# Tuning a nanobody against a pearl oyster C1q domain

The target is a C1q domain-containing protein from the pearl oyster *Pinctada imbricata*. The site spans strands and loops, mixing aromatic, polar and positively charged side chains.

Target sequence: MTRNLKAPSPIYFSATLSSTFITTKSSDILVYNNVITNKGNGYNPSNGTFVCPRDGTYLIAYSVLNKRQNTLHAYLRINGSDKIKAVARGDHTFTSAERVSIHELRKGDQVNVIVSEQGSQVFGYSFSNFAATYIPG

Starting nanobody, 118 residues: EVQLQASGGGLVQPGGSLRLSCAASGISVSISEMSWYRQAPGKQREVVATISISGITNYQDSVEGRFTISRDMAKNTVYLQMNSLKPEDTAVYFCNAVDVRPGINDYWGQGTQVTVSS

Co-folded model of the target and the binder:
């Protein structure tokens, strides 16, 4: 006889940049504005921020395609604290950086992607993305 | 053969206006990301404005509210309307087109000089 155990309701989002984003200040938030999916409604495409809807373990991924900037530094930011860093060095070419990490989050925690350099270009057209999923158990 | 021909530069007083044009051939402005860049003497080339294939525009902070990128698909031409010009806008301005398909290919026009001085 198998026990009838139900997993918690799923929480996940996936978003891309629809067009090239130009940062307007240092440590600017990348607003991945093109929502592919947003189960649990934690991701806000108007400000680029995931607000954690439920305590637990989350897999979080981001990518940036650097459009011809010499160097682009990106960070995963959790509640204003910079965590997982990426660097894309371009020397007049298109270069990318990607990070995947696992975090314990609490309800209300804010997660977004930051670019250090003002005037940087992150290429759109789904070449750059931001996603997270709750991991049951 | 892809060609981007930028024109419309010149000498202008502070507070003045210029309109730059970038006529494209061999590539369509409607299916390319179009951008204007500028390079001042001794500085790195920097993005000024972009217009996406869907018409979404983005600007460098220092020009937002003063510059407008636009395109005329019938003329296959991209424009940069530059208002309230300042001496720090002095640079060579370049247009750029990016094919957004896999294998990303981009193309550059020759620059046009903009000089803002009294």
């Amino acid at each position: 006889m198998t026990r009838n155990l139900k997993a918690p309701s799923p929480i996940y989002f996936s978003a891309t940049l629809s067009s090239t984003f130009i940062t307007t200040k240092s440590s600017d938030i990348l607003v991945y504005n093109n929502v592919i999916t947003n189960k649990g409604n934690g991701y806000n495409p108007s400000n680029g921020t995931f607000v954690c809807p439920r305590d637990g373990t989350y897999l979080i991924a981001y990518s940036v395609l650097n459009k011809r900037q010499n160097t682009l530094h990106a960070y995963l930011r959790i509640n204003g604290s910079d965590k997982i860093k990426a660097v894309a060095r371009g020397d007049h070419t298109f270069t990318s950086a990607e990070r995947v990490s696992i975090h314990e989050l609490r309800k209300g925690d804010q997660v977004n992607v930051i670019v250090s350099e003002q005037g940087s270009q992150v290429f759109g057209y789904s070449f750059s993305n931001f996603a997270a999923t709750y991991i049951p158990g | 053969e892809v060609q981007l021909q930028a024109s419309g530069g010149g000498l202008v007083q502070p507070g003045g206006s210029l309109r730059l044009s970038c006529a494209a051939s061999g590539i369509s402005v409607s299916i390319s990301e179009m951008s204007w860049y500028r390079q001042a003497p001794g500085k790195q080339r920097e993005v000024v404005a972009t217009i996406s294939i869907s018409g979404i525009t983005n600007y460098q902070d220092s020009v937002e509210g003063r510059f407008t990128i636009s395109r005329d698909m019938a003329k296959n031409t991209v424009y940069l309307q530059m208002n309230s010009l300042k001496p720090e806008d002095t640079a060579v301005y370049f247009c750029n087109a990016v094919d957004v398909r896999p294998g990303i290919n981009d193309y550059w026009g020759q620059g046009t000089q903009v000089t803002v001085s009294s």

Numbering runs sequentially along each chain, without an antibody scheme. Every structure and effect here comes from computational prediction, not measurement.

Initially, the binder's CDR1 meets target Lys67 and Tyr125, CDR2 reaches target Ser19, Thr20, Ile22 and Tyr125, and CDR3 covers target Arg68, Phe94, Phe123 and Phe127. Each step makes substitutions in the best design so far, the incumbent.

## Step 1: I31L and D106E

Q: Would the nanobody bind better or worse after I31L and D106E?

A: Neither; predicted binding is similar. Binder position 31 has no lasting contact either way. The longer Glu106 keeps the salt bridge to target Arg68 and adds packing against Arg68 and Phe94, without a net gain for the pair. The starting design remains the incumbent.

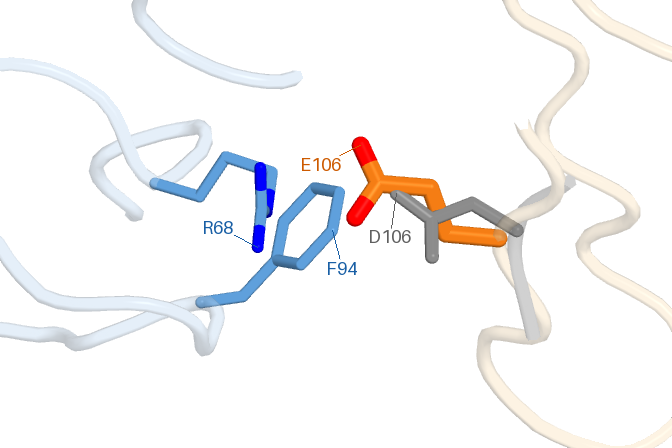
D106E beside target Arg68 and Phe94, with the old side chain gray, the new one orange and target residues blue. These views use one predicted model apiece and draw its polar contacts as dashes; a bond that most other predictions lack is treated as absent in the text.

## Step 2: S35Y and V98I

Q: Do S35Y and V98I raise binding?

A: They don't; they sharply lower predicted binding. In the incumbent, Ser35 hydrogen-bonds to target Lys67, and Val98 rests against target Phe94 and Phe123. The variant cannot be placed reliably, so crowding by the larger side chains is only a guess. Both are dropped.

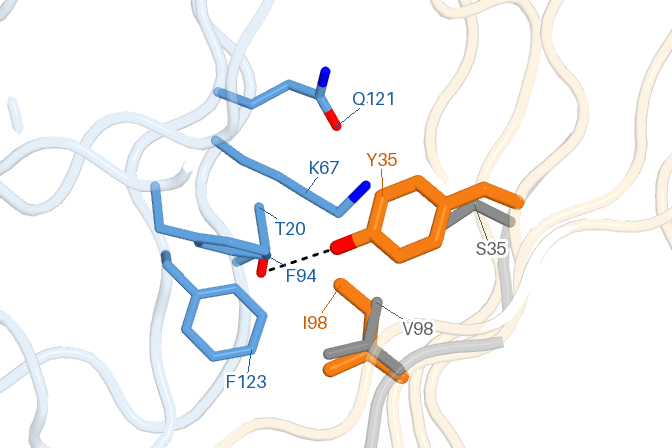
S35Y and V98I near target Lys67, Phe94 and Phe123.

## Step 3: S35W and S52T

Q: Is the S35W, S52T variant a weaker or stronger partner?

A: Much weaker, the prediction says. The binder's original serines contact target Lys67 and Tyr125, respectively, and their replacements yield no trustworthy pose. Tryptophan may be too bulky beside the lysine, though its effect is not isolated. The incumbent stays.

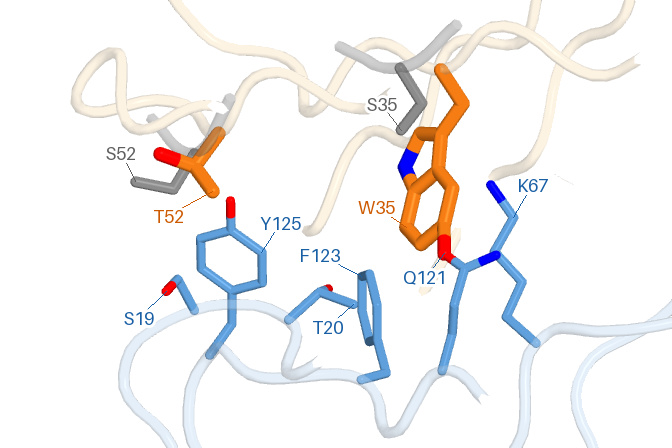
S35W and S52T near target Thr20, Lys67 and Tyr125.

## Step 4: E33I and S35W

Q: Are E33I and S35W favourable or unfavourable for binding?

A: Strongly unfavourable, as modelled. Binder Glu33 forms a salt bridge with target Lys67 and hydrogen bonds with target Thr20 and Tyr125, none of which an isoleucine side chain can supply. Ser35's hydroxyl goes too, plausibly stranding the lysine, but no dependable structure confirms this. Neither is kept.

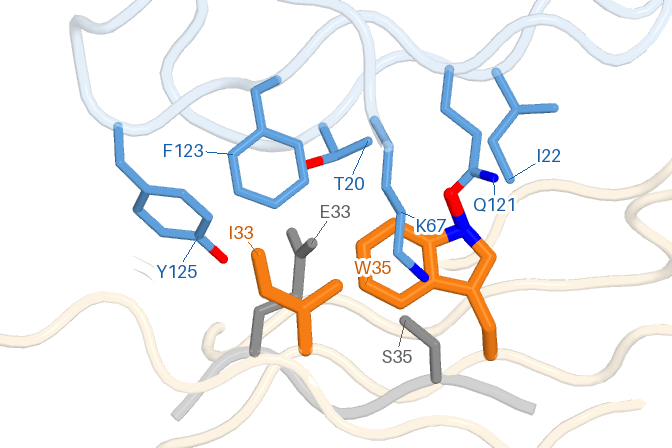
E33I and S35W near target Thr20, Lys67 and Tyr125.

## Step 5: S52V and N96A

Q: Good or bad for binding: S52V with N96A?

A: Bad, by prediction. Binder Val52 loses serine's contact with target Tyr125, while position 96 goes from grazing target Lys67 to grazing Arg68. Elsewhere, binder Asn58 loses its hydrogen bond to target Thr20, and new contacts form with target Arg68 and Gln121, suggesting a shifted pose. The incumbent holds.

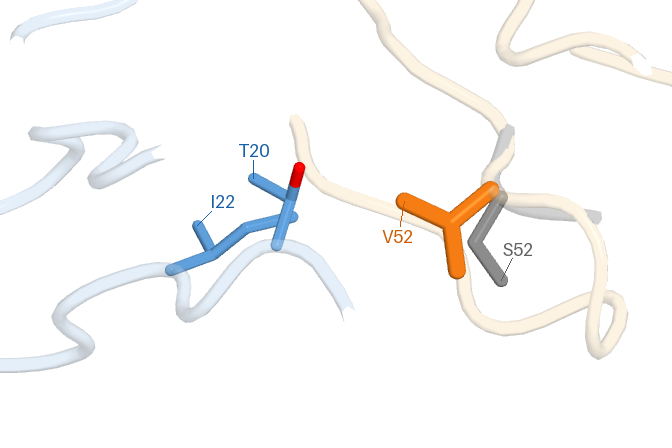
S52V near target Thr20 and Ile22, with the old binder overlaid on the new pose.

## Step 6: I56L and N58K

Q: Would binding be better or worse after I56L and N58K?

A: Neither; it is expected to be similar. Binder Leu56 only brushes target Ser19, where isoleucine packs. Lys58 keeps the hydrogen bond to the target's Thr20 backbone but leaves Ile22. These losses seem tolerable, and the incumbent is unchanged.

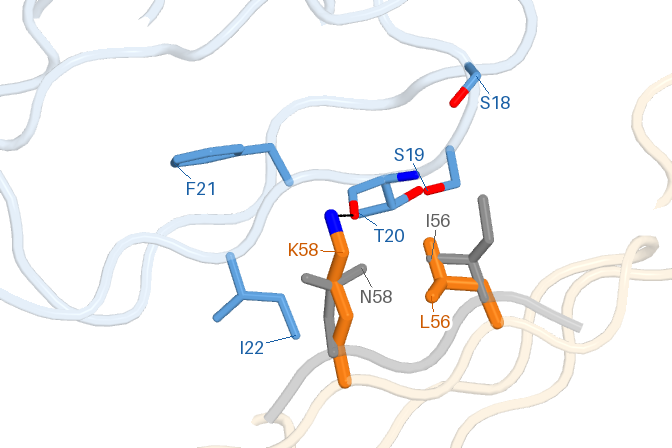
I56L and N58K near target Ser19, Thr20 and Ile22.

## Step 7: N58R and D106E

Q: Do N58R and D106E raise binding?

A: They do, in the prediction. Binder Arg58 trades the hydrogen bond to target Thr20 for packing along target Phe21 and Ile22, which suits its long side chain. Glu106 again adds packing against target Arg68 and Phe94. Since the earlier pair containing D106E is neutral, arginine may matter more, but neither is tested alone. Both enter the new incumbent.

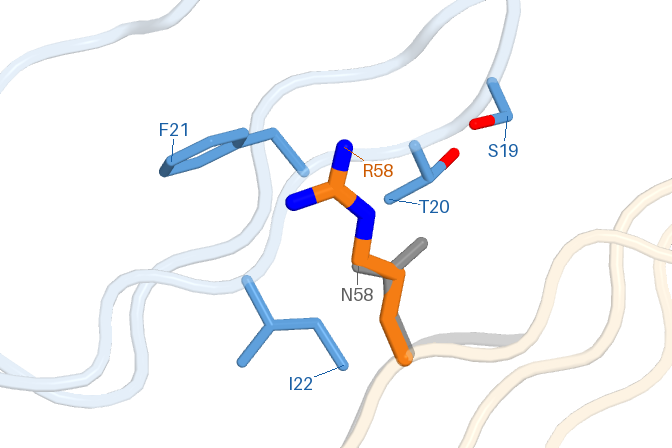
N58R beside target Thr20, Phe21 and Ile22.

## Step 8: P102Y and N105A

Q: Is the P102Y, N105A variant a weaker or stronger partner?

A: Stronger, as computed. Neither binder position touches the target consistently, before or after, so contacts do not explain the gain. Both CDR3 substitutions carry forward.

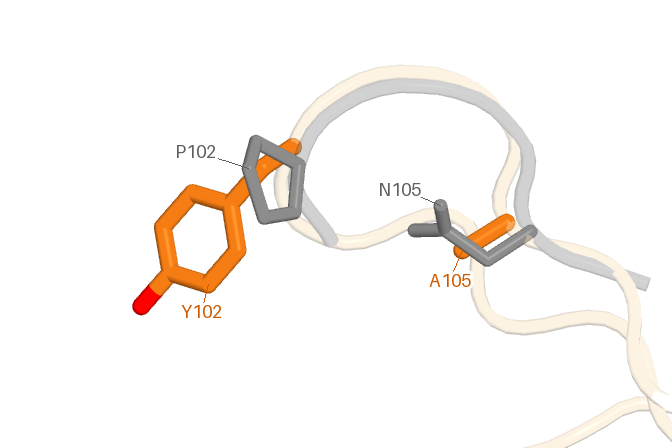
P102Y and N105A, with no target residue close enough to draw.

## Step 9: S35F and I104L

Q: Are S35F and I104L favourable or unfavourable?

A: Unfavourable for predicted binding. Binder Leu104 still meets target Phe94, Phe123 and Phe127. Phe35 replaces serine's hydrogen bond with packing against target Thr20 and Lys67. That lysine gains hydrogen bonds from binder Tyr37 and Asn96 but loses its salt bridge to Glu33, a plausible source of the cost. Neither is kept.

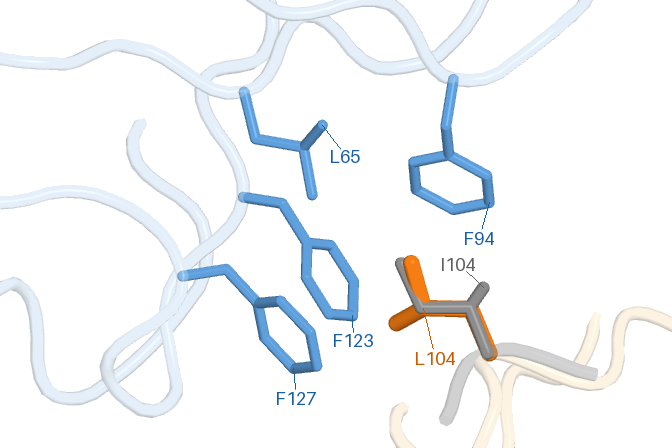
I104L among target Leu65, Phe94, Phe123 and Phe127.

## Step 10: I56Y and V98L

Q: Good or bad for binding: I56Y with V98L?

A: Very bad, according to the model. The incumbent's Ile56 only skims target Ser19, whereas Val98 sits against target Phe94 and Phe123. Leucine may not fit valine's space, but the variant's placement is too uncertain to tell. The incumbent stays.

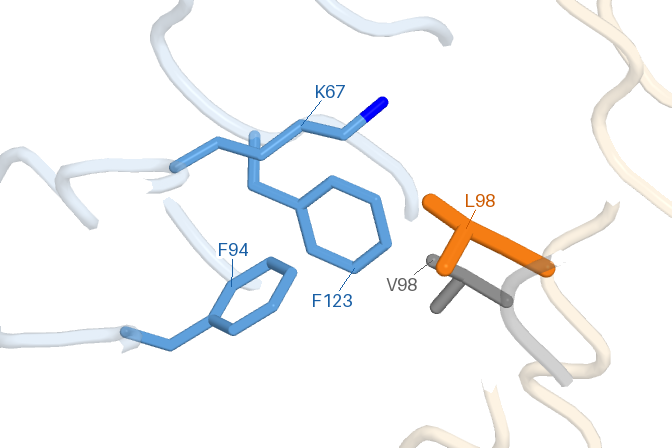
V98L near target Lys67, Phe94 and Phe123.

## Step 11: I53H and I56Y

Q: Would the nanobody bind better or worse after I53H and I56Y?

A: Worse, the prediction suggests. Binder His53 preserves the packing and backbone hydrogen bond with target Tyr125, and Tyr56 lies more fully against target Ser19. Binder Thr50 loses target Ile22, but the contacts offer no clear explanation. Both are dropped.

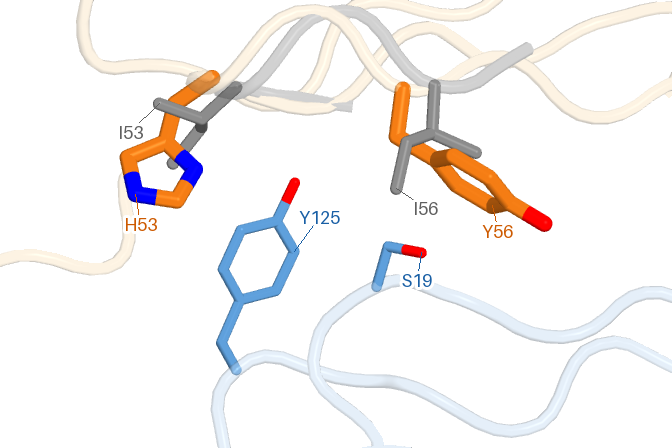
I53H and I56Y beside target Ser19 and Tyr125.

## Step 12: T50R and I56V

Q: Do T50R and I56V raise binding?

A: They don't; predicted binding falls steeply. Binder Arg50 gives up threonine's contact with target Ile22 and hydrogen-bonds to target Ser19 and the Thr20 backbone. The shorter Val56 has no stable contact. The new bonds may not repay the cost of fitting a large, charged group near target Lys67. The incumbent holds.

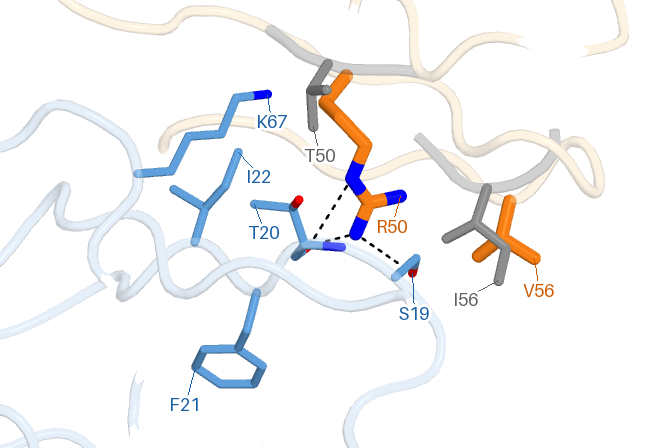
T50R and I56V near target Ser19, Thr20, Ile22 and Lys67.

## Step 13: S30P and S32N

Q: Is the S30P, S32N variant a weaker or stronger partner?

A: Stronger, it appears from the model. Neither original serine has a lasting contact. Binder Asn32 now takes over from Ile53 in packing against target Tyr125 and making a backbone hydrogen bond to it. Binder Ser52 also regains that tyrosine, and Asn96 bonds to target Lys67. Pro30 stays off the target but may stiffen CDR1. Both join the incumbent.

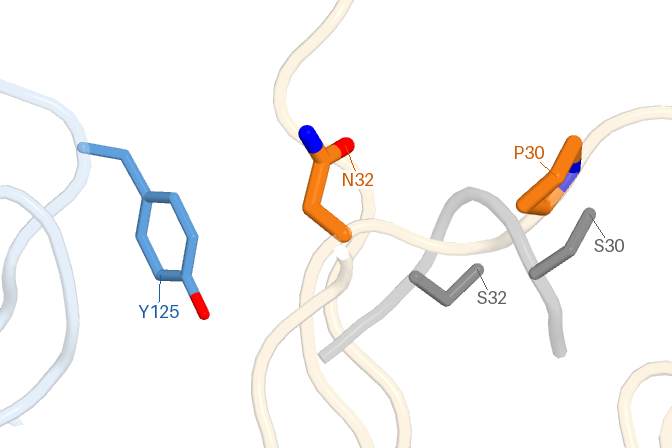
S30P and S32N with target Tyr125.

## Step 14: N32W and V98W

Q: Are N32W and V98W favourable or unfavourable?

A: Highly unfavourable for computed binding. Tryptophans replace binder Asn32, against target Tyr125, and binder Val98, against target Phe94 and Phe123. No convincing complex emerges, perhaps because the rings are too large. Neither is kept.

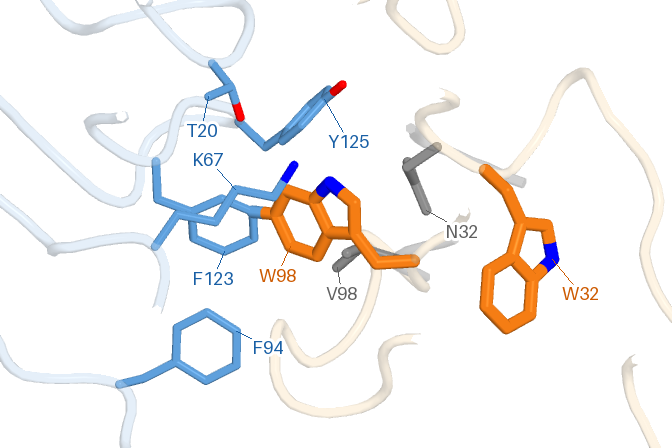
N32W and V98W near target Phe94, Phe123 and Tyr125.

## Step 15: Y59R and E106K

Q: Good or bad for binding: Y59R with E106K?

A: Very bad, by prediction. Binder Tyr59 only grazes target Ile22 and Thr24, but Glu106 forms a salt bridge with target Arg68. Lysine would face that arginine with a like charge, making repulsion a reasonable inference, although the pose is unresolved. The incumbent stays.

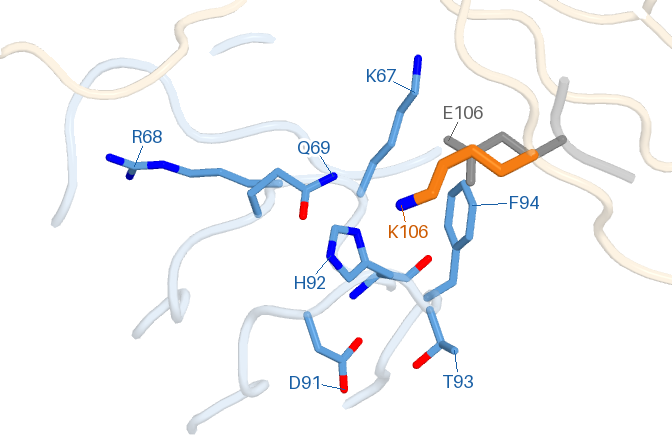
E106K near target Arg68, His92 and Phe94.

## Step 16: S35G and E106D

Q: Would binding be better or worse after S35G and E106D?

A: Neither; modelled binding is about level. Binder Gly35 loses the hydrogen bond to target Lys67, but binder Tyr37 supplies one, possibly compensating. Asp106 keeps touching target Phe94 while losing Arg68, so that salt bridge looks dispensable here. The incumbent is retained.

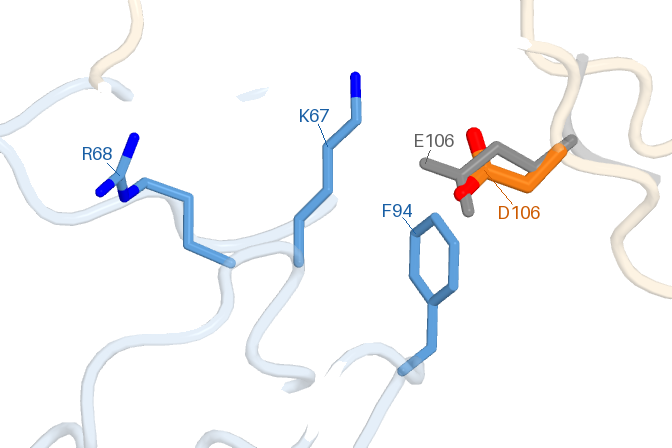
E106D near target Lys67, Arg68 and Phe94.

## The resulting design

The best design carries S30P, S32N, N58R, P102Y, N105A and D106E. It is predicted to bind far better than the start, with a confidently modelled interface.

Final sequence: EVQLQASGGGLVQPGGSLRLSCAASGISVPINEMSWYRQAPGKQREVVATISISGITRYQDSVEGRFTISRDMAKNTVYLQMNSLKPEDTAVYFCNAVDVRYGIAEYWGQGTQVTVSS

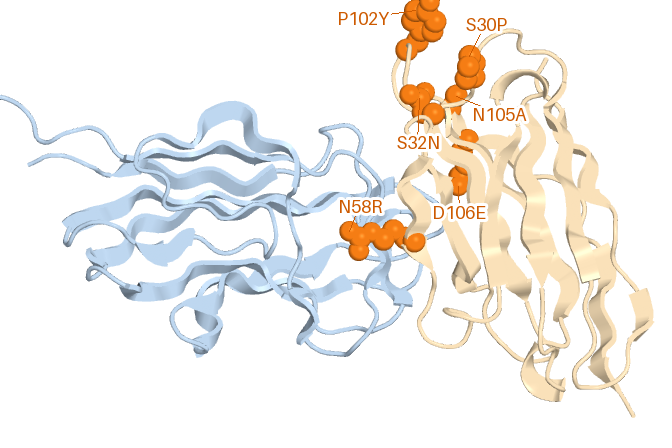
The final complex, with the target pale blue, the binder pale orange and the changed side chains as orange spheres.

## What this target wants

The predictions favour a polar centre around target Lys67: an acidic Glu33, a hydrogen-bonding Asn96 and a small residue at binder position 35. Beside it, the binder's aliphatic Val98, Val100 and Ile104 cover the target's Phe94, Phe123 and Phe127 patch, while binder Asn32, Glu33 and Ser52 gather around target Tyr125.

Further out, they favour binder Thr50 against target Ile22, the long Arg58 along target Phe21 and Ile22, and an acid at binder position 106 near target Arg68 and Phe94. Binder Pro30, Tyr102 and Ala105 belong to improving pairs despite lacking stable contacts.

They argue against aromatics at binder position 35, anything larger than valine at 98, tyrosine at 56, arginine at 50 and lysine at 106. Each warning rests on paired substitutions, so the recurring patterns at 35 and 98 are the most persuasive.